User: The target is a hemerythrin-like domain-containing protein from Pseudomonadota: MPRTGVLLSLSREHHTSLVIARAARNAAESNDAALYLTAVKRIEAHWHDMLASHFAQEEALLQLVEDTLDTEIVSRILAEHEELCMLACESCALDSAVRLRRFGDLLAAHVRYEERVLFPQIQSHPRIADETEEPY

The starting binder is a nanobody: EVQLVESGGGVVQPGGSLRLSCAASGSTNSKKSFAWYRQAPGKQRELVALINYFGATGSADSVKGRFTISRVNAKDTVYLQMNSLRPEDTALYYCYMFYYAGGGFRSYWGQGTLVTVSS

Folding the sequences together gives this model.
């Protein structure tokens, strides 16, 4: 069954996140300080423009459909949201290359986990199937 | 026991502003997330805005640019600043708090505060 409603909207945003994750990894491998600076600004902007709201919506969904989820899935999603927030925030103290590599790897793995594990488990839930398709 | 106490609802003309407040008490969990939901007569309850435990915010498209959620952690208080109000914003507004602990979500609702936007 194809994704509909709120899950379709979230899946569309995942495409943008994967592009950002790839760019972060590429910048980290470049050994170019100008590219590090540009990429750091890009991940901070992505956090403010899309990712923070995306995570907030997903956490509301996790609560809404908790009855269908394994504890391990919920714990992993919440832990990954917190680490990605720390990596994307302007206050992150990590060396830029380390920060960019960690962010890129984690964001890509996180998106894939949601698409492969979380969304298939919840997409038939009555509260997901009845949701509007507009994201929150 | 956890309690959520809402305030700030009322009657306002279109284009006006209101600020809703929700004070939480009775929870020691440091990773609390808050949301505002609303329910208009004859409609399903809908998410208006959410602020999670590390400060990420999201809002419904219908209120983007007009409503802002914020929190003051020291007071366990969440706010909804509502500007440029429209008749379709008329609803009972509920504070909602949730957190994950002990292998499950805990969630709590306020009693609601009524917002009426009419000329």
């Amino acid at each position: 069954m194809p994704r509909t409603g709120v899950l379709l909207s979230l899946s569309r945003e995942h495409h943008t996140s994967l592009v950002i994750a790839r760019a972060a990894r590429n910048a980290a491998e470049s050994n170019d300080a100008a590219l590090y600076l540009t990429a750091v600004k890009r991940i901070e902007a992505h956090w403010h423009d899309m990712l923070a709201s995306h995570f907030a919506q997903e956490e509301a969904l996790l609560q809404l459909v908790e009855d269908t989820l394994d504890t391990e899935i919920v714990s992993r999603i919440l832990a990954e949201h917190e680490e990605l927030c720390m990596l994307a925030c302007e206050s992150c103290a990590l060396d830029s290359a380390v920060r960019l590599r960690r962010f890129g790897d984690l964001l890509a793995a996180h998106v894939r986990y949601e698409e492969r594990v979380l969304f298939p488990q919840i997409q038939s839930h009555p509260r997901i199937a009845d949701e509007t398709e507009e994201p929150y | 026991e956890v309690q959520l106490v809402e305030s700030g609802g009322g009657v306002v003309q279109p284009g006006g502003s209101l600020r809703l407040s929700c004070a939480a008490s009775g929870s020691t969990n440091s990773k609390k997330s808050f949301a505002w939901y609303r329910q208009a007569p004859g409609k399903q309850r809908e998410l208006v805005a959410l602020i999670n435990y590390f400060g990420a915010t999201g809002s419904a498209d219908s209120v983007k640019g007009r409503f802002t959620i914020s929190r003051v952690n020291a007071k366990d208080t969440v706010y909804l600043q509502m500007n440029s109000l429209r008749p379709e914003d008329t609803a009972l507004y509920y504070c909602y708090m949730f957190y994950y602990a002990g292998g499950g979500f805990r969630s709590y609702w306020g009693q609601g505060t009524l917002v009426t936007v009419s000329s």

How does it sit on the target?

Model: It lies across a mostly helical surface. Every structure and outcome here is a computed prediction, not a measurement. Numbering runs sequentially along each chain rather than by an antibody scheme.

In the binder's CDR2, Leu50 rests on target Ala56 and Ala60, Asn52 hydrogen-bonds to Glu59, and Tyr53 leans on Glu82. Binder Phe54 meets Trp47, His81, Glu82 and Cys85, while the binder's own Ala56 touches Trp47 and Ala52. In CDR3, Tyr96 hydrogen-bonds to target Gln63, Tyr100 covers Val74 and Leu78, and Phe105 sits among Leu62, Gln63, Glu66 and Val74. Lys31 of CDR1 forms a salt bridge with target Glu82. In the framework, Leu47 meets target Tyr136, and Asp61 lies near the similarly charged target Glu134.

User: How would you describe the impact of S59N/Y100R on binding?

Model: Negative, most likely, so the starting design remains the template, the best design so far. Binder Ser59 only grazes the target, whereas Tyr100 covers target Val74 and Leu78. The mutant has no reliable pose. A charged arginine plausibly suits that hydrophobic patch poorly, but the two edits cannot be separated.

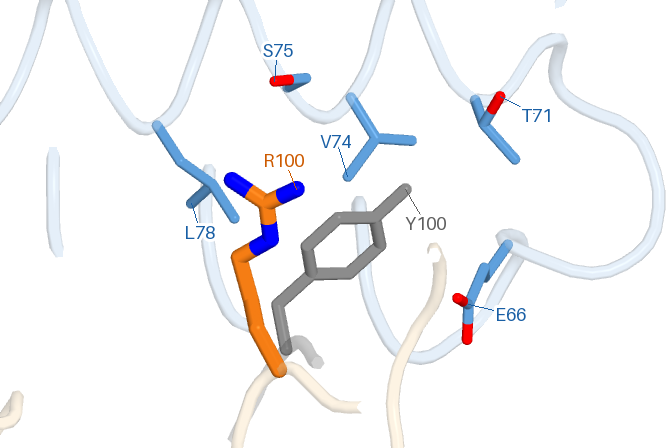
Y100R near target Val74 and Leu78, with the old side chain gray, the new one orange and target residues blue. Throughout, dashed lines are the polar contacts of just the one model drawn; the discussion ignores those that don't recur across predictions.

User: Summarise the binding consequence of G104L.

Model: Essentially unaltered binding is predicted, and the template stays. Glycine and leucine alike only brush target Glu66, so the added hydrophobic bulk seems to find nothing to bury itself against.

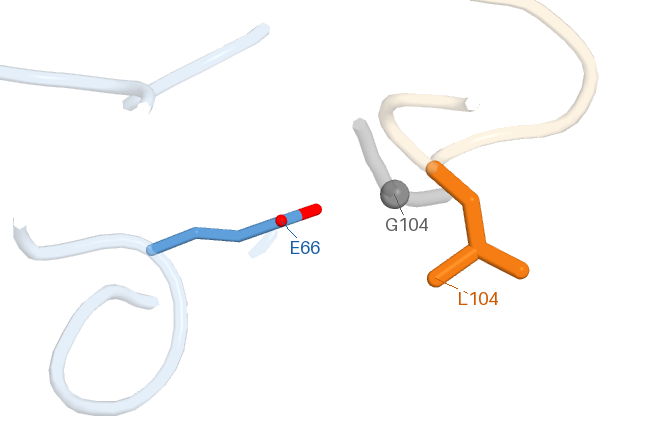
G104L beside target Glu66.

User: For the G58F mutant, indicate the direction of any change in binding.

Model: Downward: predicted binding deteriorates, and the edit is not kept. Binder Gly58 lies just within reach of target Ser53, Ala56 and Tyr136. A ring may be hard to accommodate in this template, but the mutant cannot be placed with confidence, so no contacts confirm that.

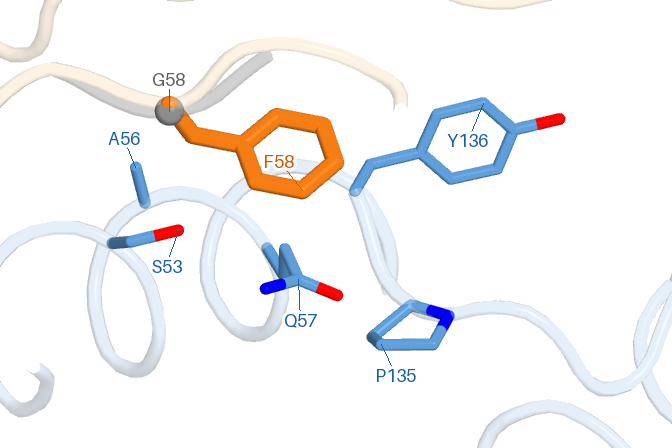
G58F laid onto the template's pose, near target Ser53, Ala56, Gln57 and Tyr136.

User: Does A56P/G103L bring about stronger binding than the template's?

Model: No, modelled binding weakens, and the template stands. Binder Ala56 fits against target Trp47 and Ala52, while Gly103 skims Glu66 and Thr71. No dependable pose emerges for the mutant. Both edits restrict the backbone, so either could disturb its loop.

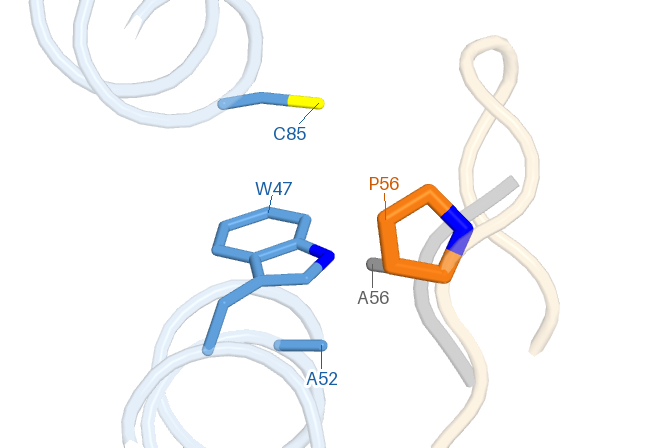
A56P laid onto the template's pose, near target Trp47, Ala52 and Cys85.

User: Y53K/G103L would impair recognition of the target. True?

Model: True, according to the prediction, so neither edit is kept. Binder Tyr53 leans on target Glu82, where lysine might seem a natural partner, yet the mutant finds no settled pose. G103L, at a position with little contact, is shared with the previous mutant, which makes it a suspect without isolating it.

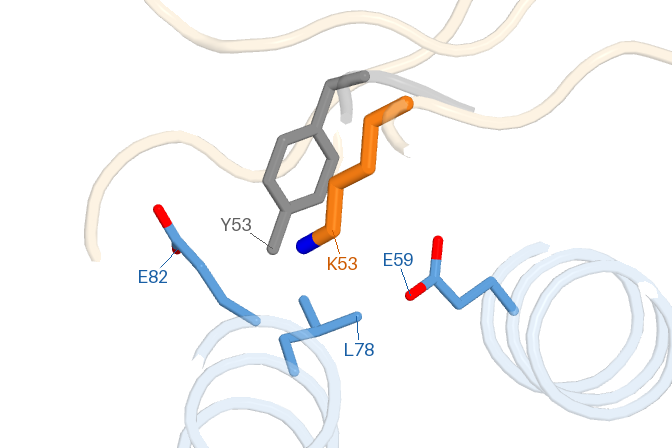
Y53K near target Glu59, Leu78 and Glu82.

User: Which direction does binding move with F54I/G104K?

Model: Upward in the prediction, and this mutant becomes the template. Binder Ile54 keeps the contacts with target Glu82 and Cys85 but gives up Trp47 and His81, and binder Asn52 now nestles against Glu59. Lys104, like the glycine, only brushes target Glu66. The smaller isoleucine may let CDR2 settle, and lysine may favor this acidic surface, but neither can take the credit alone.

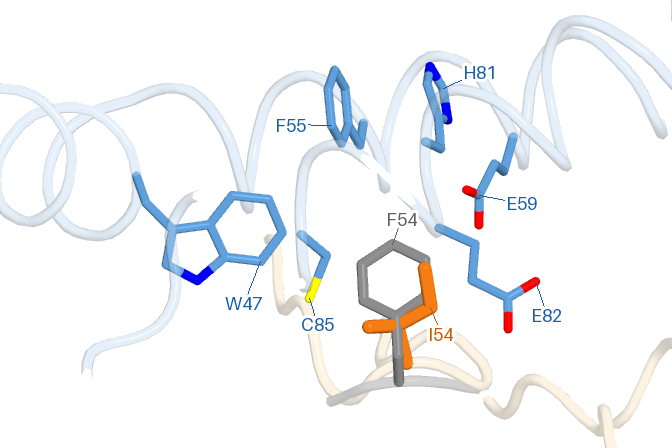
F54I among target Trp47, Glu59, His81, Glu82 and Cys85.

User: How would you describe the impact of G58T?

Model: Strongly negative, most likely, so the template is unchanged. Binder Gly58 lightly touches target Ser53 and Ala56, and with threonine there is no trustworthy pose. Branching close to the backbone may fit badly here, though that is conjecture.

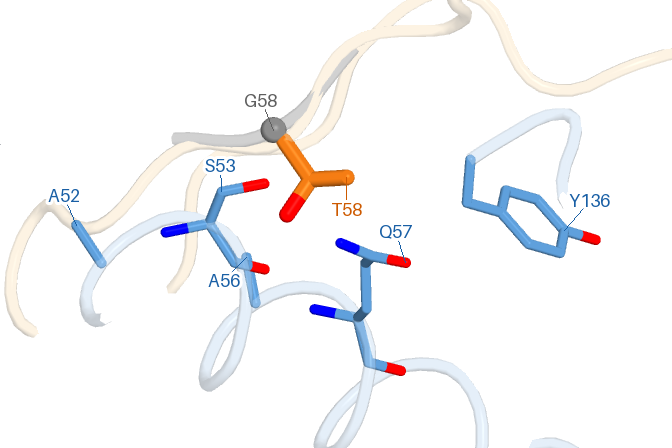
G58T laid onto the template's pose, near target Ser53, Ala56 and Gln57.

User: Summarise the binding consequence of Y100S.

Model: Greatly reduced binding is predicted, and Tyr100 stays. Its ring covers target Val74 and Leu78, while the serine mutant cannot be placed reliably. Serine is probably too small and polar to cover that patch. As a lone edit, it shows that this position matters in its own right.

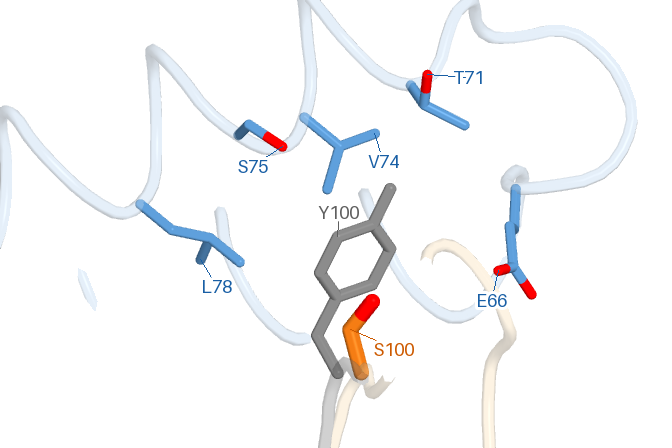
Y100S laid onto the template's pose, near target Val74 and Leu78.

User: For F105Y, indicate the direction of any change.

Model: Downward: computed binding deteriorates, so the template holds. Binder Phe105 nestles among target Leu62, Gln63, Glu66 and Val74, with a backbone hydrogen bond to Glu66. The tyrosine mutant lacks a convincing pose. Its only addition is a hydroxyl, which may be costly to bury without a partner.

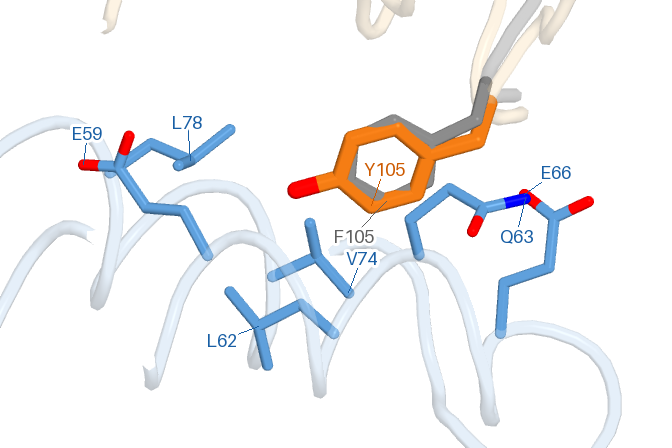
F105Y among target Leu62, Gln63, Glu66 and Val74.

User: Does Y53H give stronger binding than the template?

Model: No; predicted binding roughly matches it, and the edit is not adopted. In this template, binder Tyr53 only skims target Leu78 and Glu82. Histidine rests against Glu82 and hydrogen-bonds to it, and the pose shifts. A new hydrogen bond need not bring a net gain, perhaps because it replaces bonds to water.

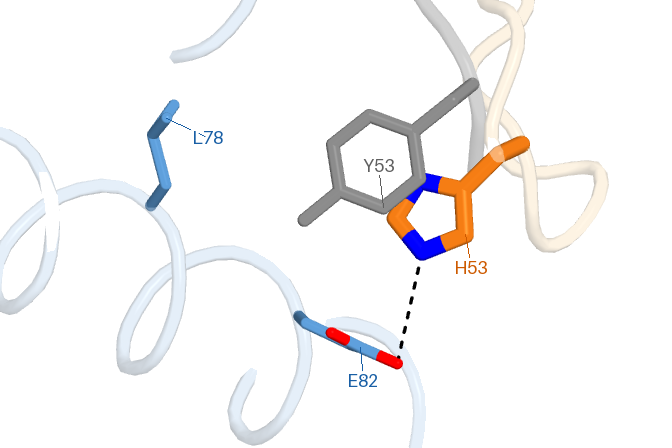
Y53H beside target Leu78 and Glu82.

User: G58F on the current template would impair recognition. True?

Model: Not true; recognition is predicted to improve greatly, and this becomes the template. Where glycine hardly reaches the target, binder Phe58 lies against target Ala56 and Gln57. Binder Leu50 also gains contact with Ala60, and Tyr96 with Gln63.

The same edit is unfavorable in the starting design, which differs only by F54I/G104K. That pair may seat the binder so that the ring has room against the helix. An edit's value can depend on its background.

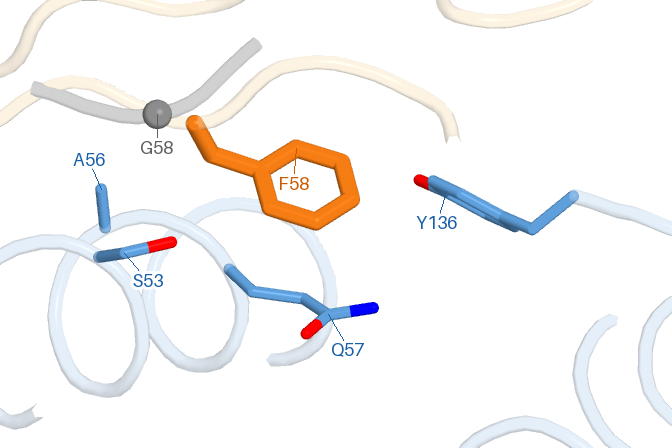
G58F near target Ser53, Ala56 and Gln57.

User: Which direction does binding move with F58V/F105R?

Model: Sharply downward in the prediction, so both phenylalanines stay. The binder adopts a different pose, with Val58 on target Ala56 and Ala60 instead of Ala56 and Gln57. Arg105 leaves the site around target Leu62 and Val74 for a salt bridge with Glu13 and a hydrogen bond to Ser53. These polar contacts apparently fail to replace the packing of two rings, though each edit's share is unknown.

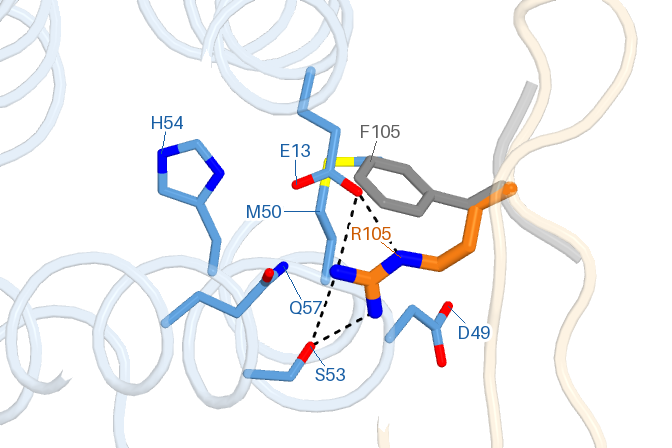
F105R with the old binder laid onto the new pose, near target Glu13 and Ser53.

User: How would you describe the impact of F105W?

Model: Positive, most likely, and it enters the template. Binder Trp105 keeps the packing against target Leu62, Gln63, Glu66 and Val74, though the backbone hydrogen bond to Glu66 goes. Binder Tyr100 now touches target Thr71 and hydrogen-bonds to it. The broader ring may fill the site better without presenting a hydroxyl at its tip, as tyrosine does.

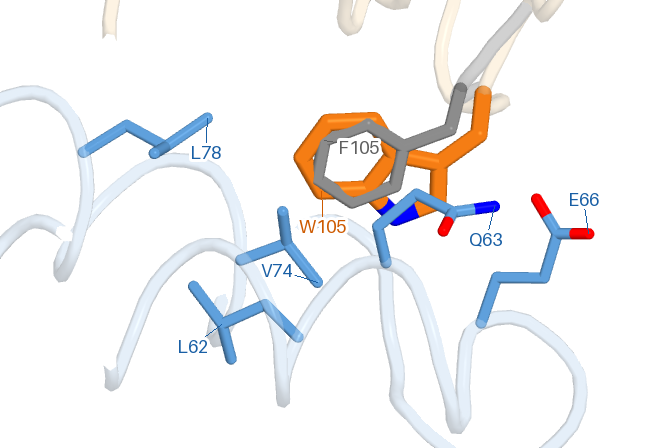
F105W among target Leu62, Gln63, Glu66, Val74 and Leu78.

User: Summarise the binding consequence of Y96Q/G103K.

Model: Enhanced binding is expected, and both edits join the template. Binder Gln96 keeps the hydrogen bond to target Gln63 without the tyrosine's packing. Lys103, like the glycine, only grazes target Thr71, and binder Tyr100 loses its hydrogen bond to that residue. These contacts do not explain the gain. Extra positive charge near an acidic surface might help, but neither edit is tested alone.

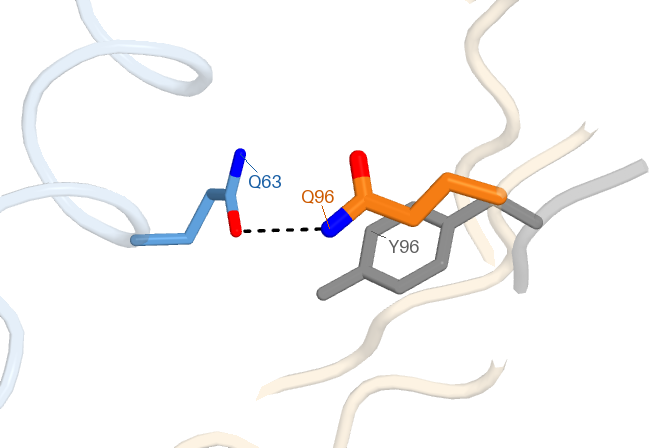
Y96Q beside target Gln63.

User: For Y53S, indicate the direction of any change.

Model: No clear change is predicted, so the template keeps Tyr53. Here the tyrosine rests on target Glu82 and hydrogen-bonds to it, whereas serine makes no lasting contact. Together with the histidine mutant, this suggests that the position's contacts contribute little.

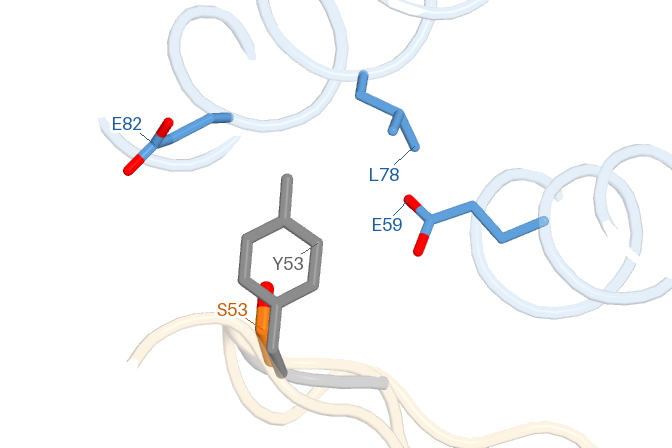
Y53S near target Glu59, Leu78 and Glu82.

User: Does Y100Q bring about stronger binding than the template's?

Model: No, modelled binding weakens greatly, and the edit is dropped. Glutamine only skims target Val74, Ser75 and Leu78, where tyrosine covers the two hydrophobic residues. The pose shifts, and binder Trp105 loses a hydrogen bond that it makes in the template to the backbone of target Leu62. As with serine, a polar side chain seems unable to replace the ring.

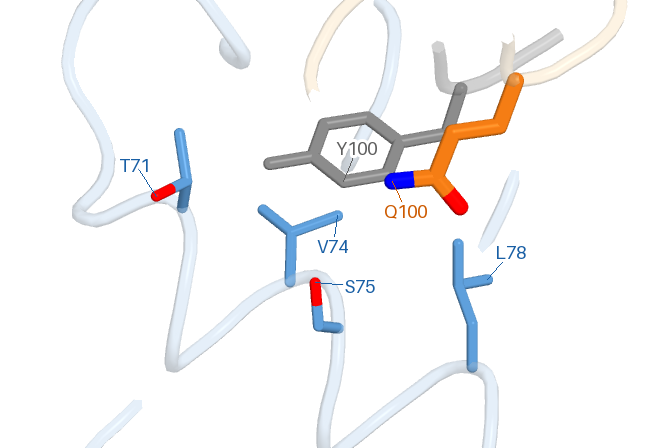
Y100Q near target Thr71, Val74, Ser75 and Leu78.

User: Which design is best overall?

Model: The one carrying F54I/G58F/Y96Q/G103K/G104K/F105W: EVQLVESGGGVVQPGGSLRLSCAASGSTNSKKSFAWYRQAPGKQRELVALINYIGATFSADSVKGRFTISRVNAKDTVYLQMNSLRPEDTALYYCQMFYYAGKKWRSYWGQGTLVTVSS

It is predicted to bind far better than the starting design, and its interface is modelled with confidence.

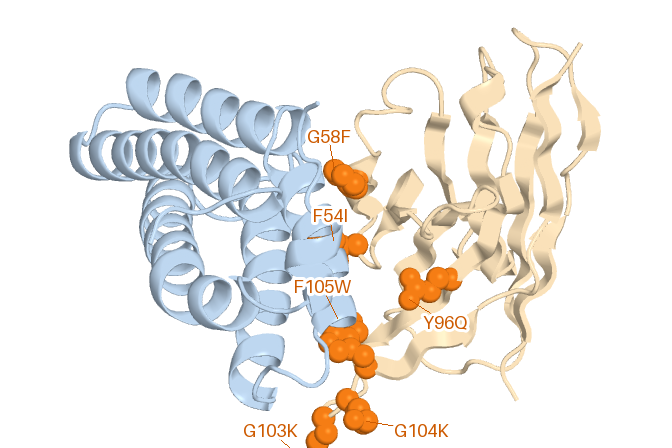
The whole final complex, with the target pale blue, the binder pale orange and side chains that differ from the start as orange spheres.

User: What does this target want from a binder?

Model: The predictions favor aromatic rings at three binder positions: Tyr100 over target Val74 and Leu78, Trp105 among Leu62, Gln63, Glu66, Val74 and Leu78, and Phe58 against Ala56 and Gln57. The last helps only in the background containing F54I/G104K.

Around these, the favored design has aliphatic packing from binder Leu50, Ile54 and Ala56, and partners for the target's polar groups. Binder Lys31 pairs with Glu82 and Asn52 with Glu59, while Tyr37 and Gln96 hydrogen-bond to Gln63, which binder Phe98 also touches. Lysines at binder positions 103 and 104 accompany gains, though their own contributions are unresolved, and position 53 tolerates histidine or serine.

The predictions argue against serine or glutamine at binder position 100, tyrosine at 105 and threonine at 58. Arginine at 100 or 105, valine at 58, proline at 56 and leucine at 103 also deserve caution, although each appears only alongside another edit.